# Minibinder substitutions against a transposase zinc-ribbon domain-containing protein

The target is a transposase zinc-ribbon domain-containing protein from Reyranella soli.

Target sequence: MEQELNRRTREALAMFADEVSAHRYLERVLWPDGVRCPRCRSGSRVRKLNGASTRAGTYKCYGCRKMFSLLHGTVMSSSHVPAHKWLQAIYLTDGGTRPMRPYHLHRILDVSFKTASSMMRRICEE

Starting binder sequence: SPSSRYERFRRVFFRYFILLALFKDPEVRKKLVKKLPKFSRYYSGPDARYTEEEFEEIEKEMEEDIEEFLEERRKAAQ

Here is the predicted structure of the unmutated complex.
Amino acid sequence: MEQELNRRTREALAMFADEVSAHRYLERVLWPDGVRCPRCRSGSRVRKLNGASTRAGTYKCYGCRKMFSLLHGTVMSSSHVPAHKWLQAIYLTDGGTRPMRPYHLHRILDVSFKTASSMMRRICEE
Amino acid sequence: SPSSRYERFRRVFFRYFILLALFKDPEVRKKLVKKLPKFSRYYSGPDARYTEEEFEEIEKEMEEDIEEFLEERRKAAQ
Repeated sequence: MEQELNRRTREALAMFADEVSAHRYLERVLWPDGVRCPRCRSGSRVRKLNGASTRAGTYKCYGCRKMFSLLHGTVMSSSHVPAHKWLQAIYLTDGGTRPMRPYHLHRILDVSFKTASSMMRRICEE
Repeated sequence: SPSSRYERFRRVFFRYFILLALFKDPEVRKKLVKKLPKFSRYYSGPDARYTEEEFEEIEKEMEEDIEEFLEERRKAAQ
């Protein structure tokens, strides 16, 4: 139990070490055929925004002149927790089918106990 | 080996977990949650009883669910 948790923890932290790699992974999951504007479905007129004042996972469609987000419709769109920590939590709990005590999660993710409790609740919410 | 099949299962299934945990659309969640008992048999760790063909069938089913979900997400974004 402790050895398996330690191994899974090392895997989670290595697989999702930073926000850039987390967003790249999410792009592959959510847009396996490439990023497309949700309104006009253009792939060629979409540009990823990488500015310092732009939230990661933000895109602009130059056909519609509107921005859109990788995070739309996810728990992360309204959360201050970085994406890689969400992916770590999801990995460690097998998508919420193996809940983890907030005391363990908050230490592993380096987030407050309140934040870990909130994350577990939202992952496991029916 | 059983351990290797389990590790491959977890990597392939993580995309499925992302959909289940990140999106709270009731229609999508209802579809995915109904399949959890079937898939949970493979969570318990390495099991020599399961063949490569059985894992491949589960992987294919998960990929079909993921593809259906992504299509529904594209439609909802219109």

Every structure and binding outcome described here is a computational prediction, not a measurement.

## Binder helices 1 and 3

The first candidate applies R15→I + R73→E to the starting design, which is the reference until another design surpasses it. Binder R15, in helix 1, grazes target Y25 and V29, while binder R73, in helix 3, hydrogen-bonds to the backbone of target L70 and H72. The pair is predicted to diminish binding, and no reliable pose emerges. Glutamate cannot donate arginine's hydrogen bonds, a possible cause, although R15→I may contribute.

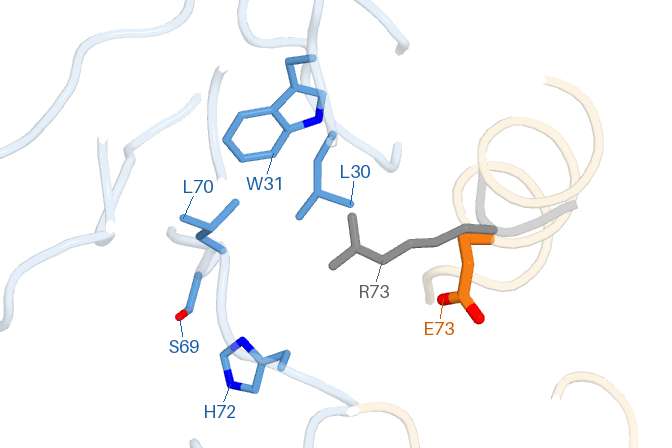
R73→E near target L30, W31, L70 and H72, with the old side chain gray, the new one orange and target residues blue. Here and below, any dashes link polar atoms that lie close in one sampled model; the discussion ignores those that don't recur across predictions.

F14→Y adds a hydroxyl to a helix 1 ring that rests against target F16, Y25, I90 and Y91. The predicted effect is negative. The binder's placement becomes uncertain, perhaps because this largely nonpolar patch offers the hydroxyl neither room nor a partner.

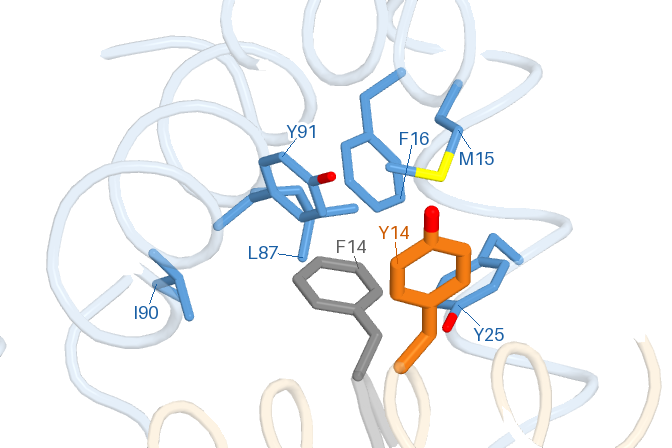
F14→Y with target F16, Y25, L87, I90 and Y91.

In A21→N + L70→N, binder A21 (helix 1) starts against target I90 and G95, and binder L70 (helix 3) against target L30 and P32. The change is expected to hurt. N21 keeps target I90 and hydrogen-bonds to the G95 backbone, and N70 bonds to the target V29 backbone. Nearby, binder I18, L22 and F23 lose nonpolar contacts, though L22 gains target L30. The new hydrogen bonds apparently do not repay the lost packing.

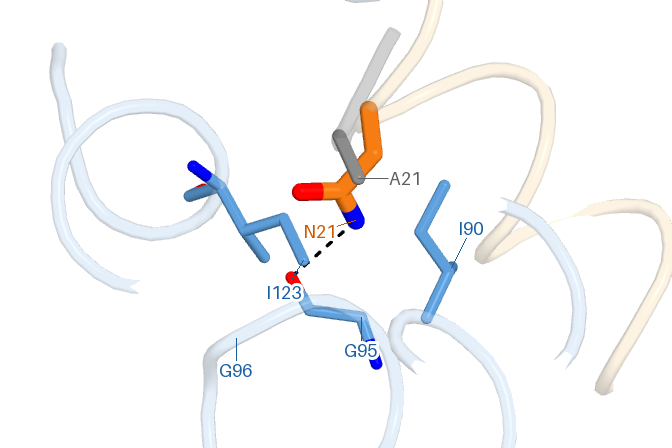
A21→N beside target I90, G95, G96 and I123.

## The loop after helix 1 and its neighbors

K24→T + R73→V alters binder K24, a loop residue that touches target V75 and hydrogen-bonds to the backbone of R122 and I123, and binder R73, with its bonds to the target L70 and H72 backbone. The predicted effect is strongly negative, with no dependable pose. Valine cannot replace R73's hydrogen bonds, but this candidate does not separate the two substitutions.

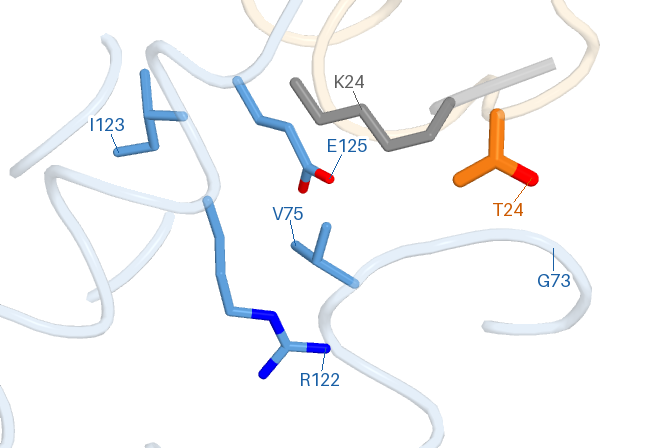
K24→T laid onto the reference pose, near target G73, V75, R122 and I123.

Next comes L22→F + K24→N. Binder L22, at the end of helix 1, nestles against target T74, M76 and I90 and pairs its backbone with V75; binder K24 reaches target V75, R122 and I123. Together they are predicted to diminish binding. No arrangement is modelled with confidence. The ring may crowd a site suited to leucine, though the asparagine could also matter.

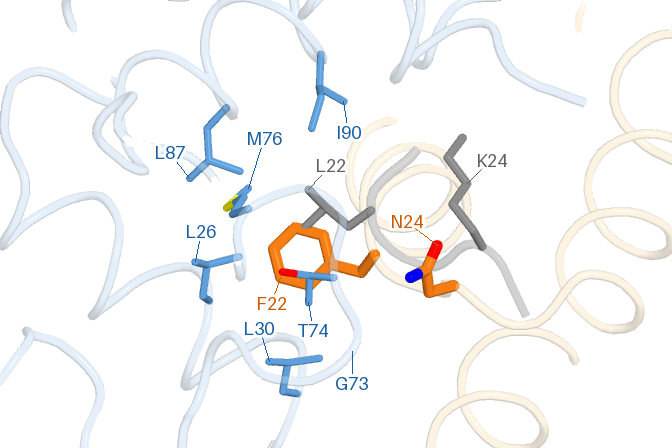
L22→F + K24→N with target L30, G73, T74, M76 and I90.

A21→V + V33→H enlarges the binder alanine next to target I90 and G95 and replaces a helix 2 valine that has no lasting target contact. This candidate is predicted to boost binding and becomes the reference. V21 lies against target I90 and I123, and H33 reaches target E126, while binder I18 loses target V29. Fuller nonpolar packing, the added helix 2 contact or both could be responsible.

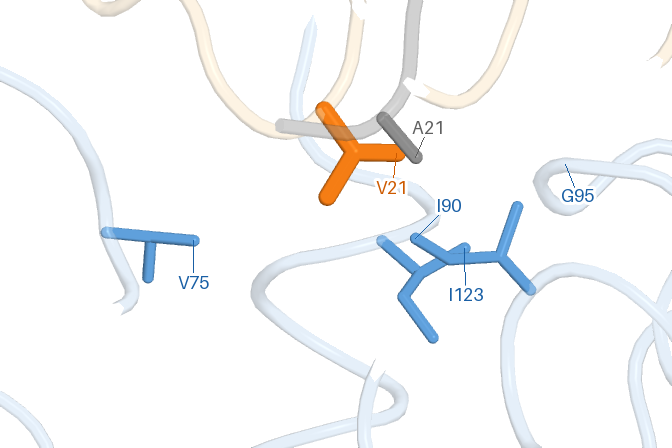
A21→V among target V75, I90, G95 and I123.

L22→Y replaces the binder leucine that now contacts target T74 and M76. It is expected to hurt considerably. The prediction settles on no trustworthy pose, suggesting that a bulky ring with a polar tip does not fit here.

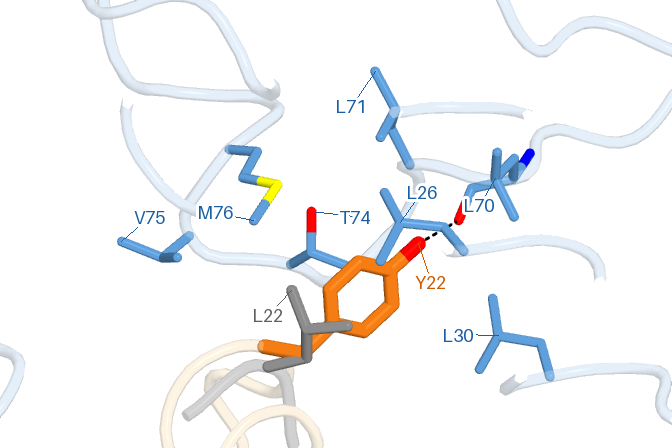
L22→Y with target L26, L30, T74, V75 and M76.

With V21→S + A77→H, the residues replaced are binder V21, against target I90 and I123, and binder A77, in helix 3 against target P38. The predicted effect is negative. S21 retains target I90 and hydrogen-bonds to the G95 backbone but loses I123, while H77 touches target P38 and H72. As with asparagine, a polar side chain at 21 may be a poor trade for nonpolar contact, although neither was tried alone.

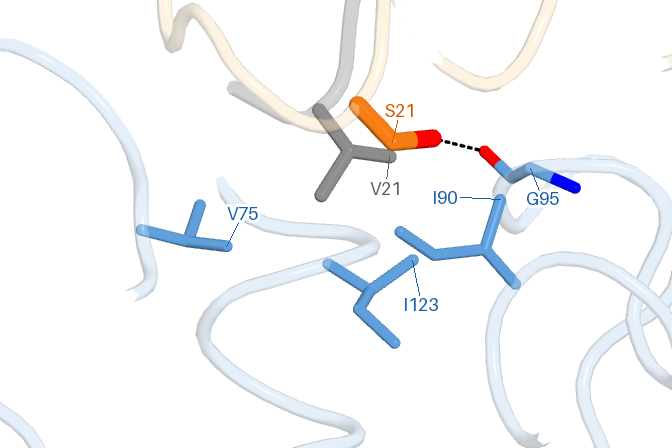
V21→S near target V75, I90, G95 and I123.

L19→S shortens a helix 1 residue that only brushes target V29 and L30. Even so, it is predicted to diminish binding sharply, leaving the pose unresolved. Such light contacts do not explain the result; the leucine may support the binder's own fold.

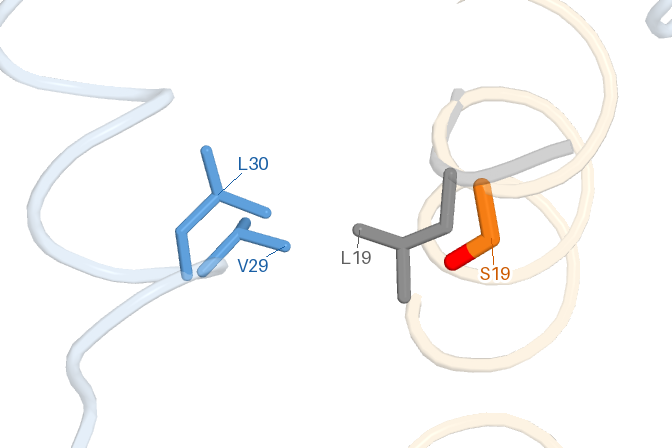
L19→S beside target V29 and L30.

## Charged positions and the helix 1–loop junction

R10→E + H33→Y reverses the charge of binder R10, a helix 1 residue that touches target Y91 and forms a salt bridge with D94 but lies near the positive R8. It also replaces binder H33, which meets target E126. The combination is expected to hurt. E10 forms a salt bridge with target R8 but sits near the negative E11, and Y33 contacts target T97 instead of E126. The reversal seems to exchange one repulsion for another while giving up Y91 and D94, though either substitution could be the cause.

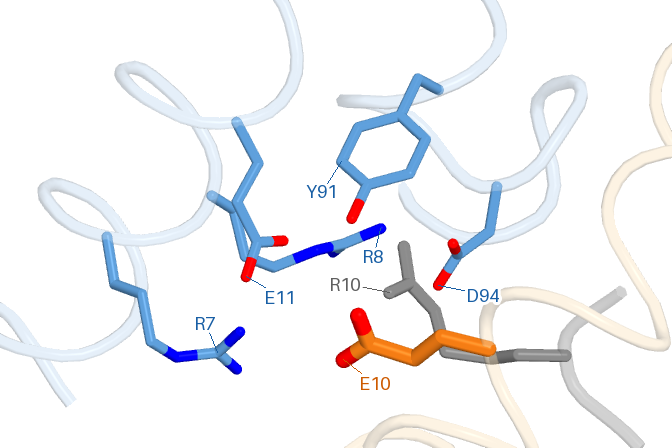
R10→E with target R7, R8, E11, Y91 and D94.

K24→T is now made alone, at a binder lysine that in this reference touches target V75 and hydrogen-bonds to S78. The predicted effect is positive, and the substitution is carried forward. T24 rests on target T74 and V75 and bonds to the G73 backbone through both its side chain and its own backbone. Binder F13, R15 and F17 gain target G95, V29 and I90, respectively, while binder R29 loses its bond to target E125.

The short hydroxyl-bearing side chain probably draws the loop close to the target backbone. This casts suspicion on R73→V in the earlier pairing, although the reference has since changed.

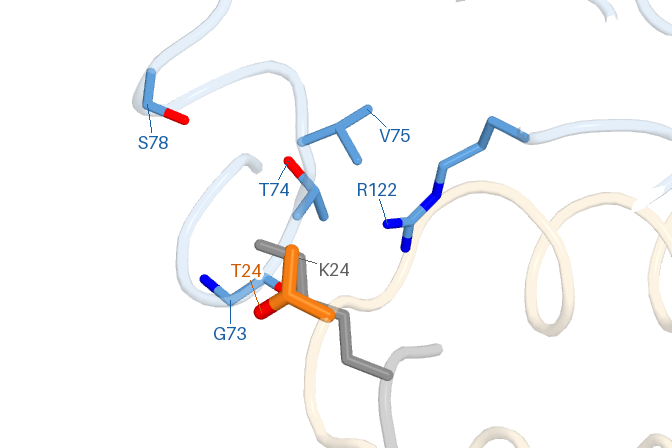
K24→T alongside target G73, T74, V75 and S78.

L22→A trims the binder leucine, now surrounded by target T74, M76, W86 and I90 and backbone-bonded to V75. A large negative effect is predicted, and the binder finds no well-defined position. Alanine probably leaves a cavity. Taken with the aromatic variants, this suggests a site that needs a medium-sized aliphatic side chain.

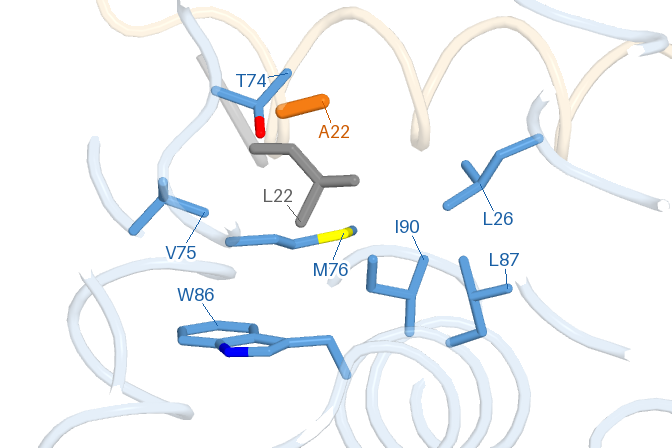
L22→A with target T74, V75, M76, W86 and I90.

I18→W + F23→W introduces two tryptophans. Binder I18, in helix 1, contacts target Y25, L87 and I90; binder F23, in the loop, lies on target L30, G73 and T74 and bonds through its backbone to R122. The pair is expected to hurt badly. No credible pose results, plausibly because one or both indole rings are too large.

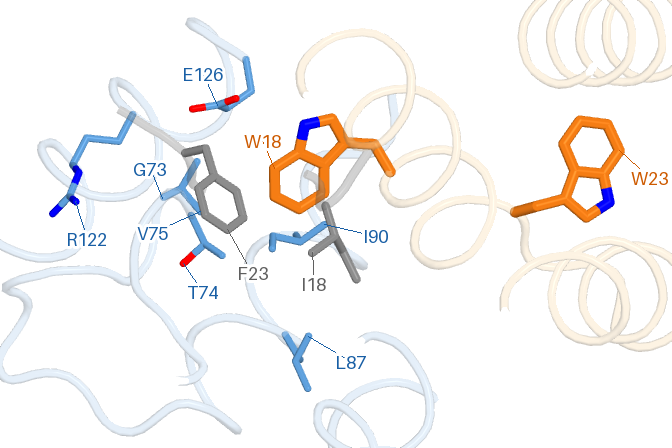
I18→W + F23→W near target G73, T74, L87, I90 and R122.

F23→Q alone removes the same binder ring from target L30, G73 and T74. Predicted binding is essentially unchanged, and the reference keeps F23. Q23 retains only the backbone bond to target R122. Binder R15, L22 and T24 each give up an interaction, whereas binder F13 gains target T97 and binder R29 bonds to the target R122 and E125 backbone. The ring appears dispensable, perhaps because these gains compensate.

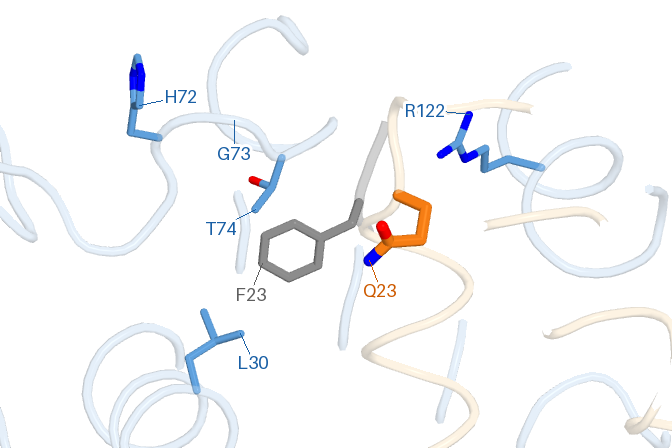
F23→Q with target L30, H72, G73, T74 and R122.

## Helix 3 and the nonpolar face of helix 1

R73→E, this time alone, replaces the binder arginine bonded to the backbone of target L70 and H72. It is predicted to diminish binding. E73 keeps no stable contact and the binder shifts: its F13, F17 and Y43 lose target G95, I123 and D94, respectively, while its I18 gains target V29. Arginine's hydrogen bonds likely hold helix 3 in place, and a carboxylate cannot donate them to backbone carbonyls.

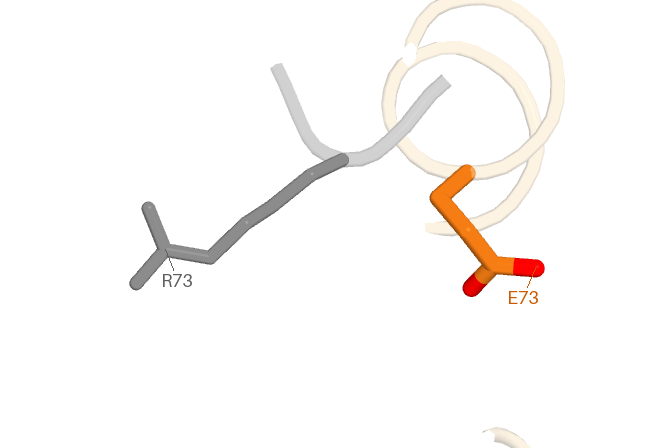
R73→E with the old binder laid onto the new pose, where no target residue is near enough to be drawn.

P37→K + A77→M replaces a helix 2 proline with no persistent target contact and the binder alanine against target P38. The pair is expected to help and enters the reference. M77 spans target W31, P38 and L70, while K37 makes no steady contact. The pose shifts: binder F17 gains target D94, binder L20 gains target G95, and binder V21 pairs its backbone with target V75. Contacts from binder F13, R15 and F17 to target G95, V29 and I123, respectively, disappear.

Methionine's flexible, nonpolar chain plausibly fills space that alanine leaves open. Removing proline may also steady helix 2, so neither substitution takes sole credit.

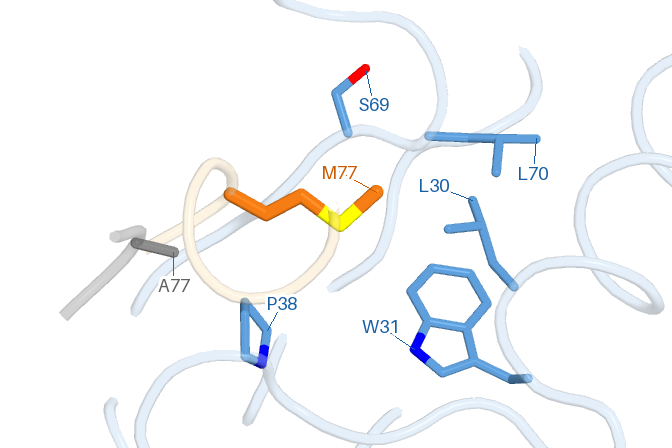
A77→M with target L30, W31, P38, S69 and L70.

F14→Q + R73→V changes binder F14, set against target F16, Y25, I90 and Y91, and binder R73, which touches target L30 and bonds to the L70 and H72 backbone. The predicted effect is heavily negative. Q14 merely skims target Y91 and D94, and V73 keeps only target L30. Binder L22 gains target T74, but binder L70 loses target V29. Losing aromatic packing and backbone hydrogen bonds together probably loosens separate parts of the interface.

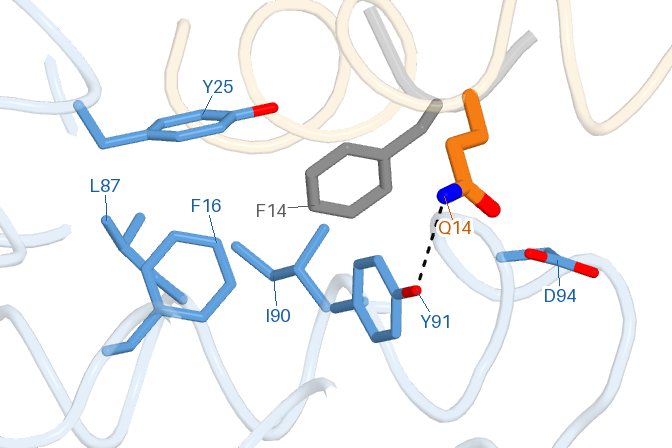
F14→Q near target F16, Y25, I90, Y91 and D94.

In V21→Y + R29→M, binder V21 starts against target M76, W86 and I90, backbone-paired with V75. Binder R29, in helix 2, touches target E126 and bonds to the backbone of R122, I123 and E125, despite sharing R122's charge. The candidate is predicted to diminish binding greatly.

Y21 contacts target V75, I90 and I123 and bonds to the I123 backbone, while M29 has no stable contact. The binder moves, and its I18, L20 and T24 lose target Y25, G95 and V75, respectively. Tyrosine may be too large for valine's site, and methionine cannot reproduce arginine's hydrogen bonds.

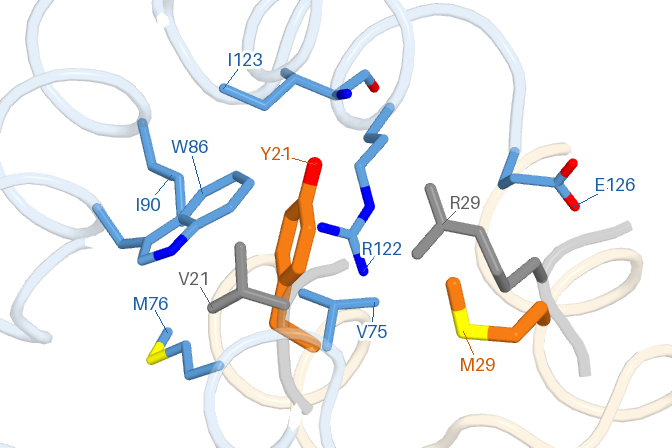
V21→Y + R29→M with target V75, M76, W86, I90, R122, I123 and E126.

L20→F + L70→E replaces binder leucines that touch target G95 and V29, respectively. It is expected to hurt substantially, and the complex is not placed reliably. A ring may crowd the target backbone at G95, or a charge may be unwelcome beside V29.

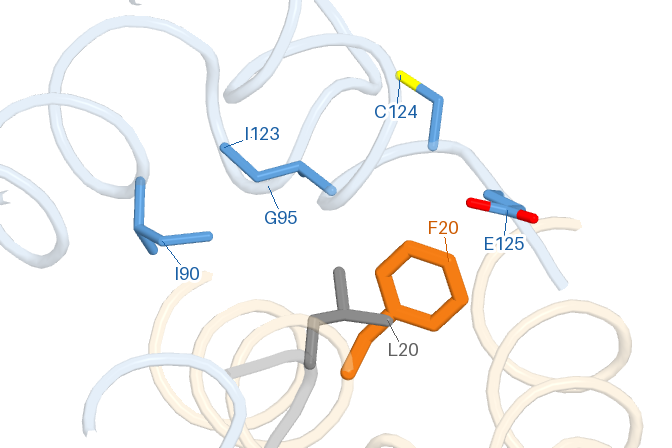
L20→F laid onto the reference pose, near target I90, G95, I123 and E125.

## The assembled interface

The best design carries A21→V + K24→T + V33→H + P37→K + A77→M. Its interface is modelled with confidence, and it is predicted to bind far better than the starting design.

Final binder sequence: SPSSRYERFRRVFFRYFILLVLFTDPEVRKKLHKKLKKFSRYYSGPDARYTEEEFEEIEKEMEEDIEEFLEERRKAMQ

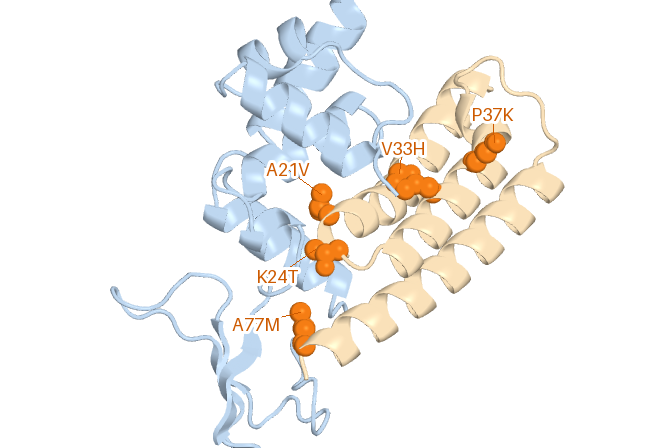
The final complex, with the target pale blue, the binder pale orange and side chains that differ from the start as orange spheres.

The predictions favor a closely fitted nonpolar face on binder helix 1: phenylalanine at 14 against target F16, Y25, I90 and Y91, supported by binder F17 and I18, and valine at 21 against target M76, W86 and I90. They also favor leucine at binder 19 and 22, although neither is among the final pose's main contacts. In the loop, threonine at 24 suits target T74 and V75, while 23 tolerates glutamine.

Around that face, the favored design uses hydrogen-bond donors. Binder R10 meets target Y91 and D94, binder R29 and H33 hold the target backbone between R122 and E125, and binder R73 holds it at L70 and H72. Methionine at binder 77 covers target W31, P38 and L70.

The predictions disfavor polar groups at binder 14, serine at 19, a much smaller or aromatic residue at 22, and glutamate at 73. With less certainty, because they come from paired substitutions, they also argue against polar or bulky residues at binder 21, larger side chains at 18 and 20, polar or charged ones at 70, and replacing the arginines at 10 and 29.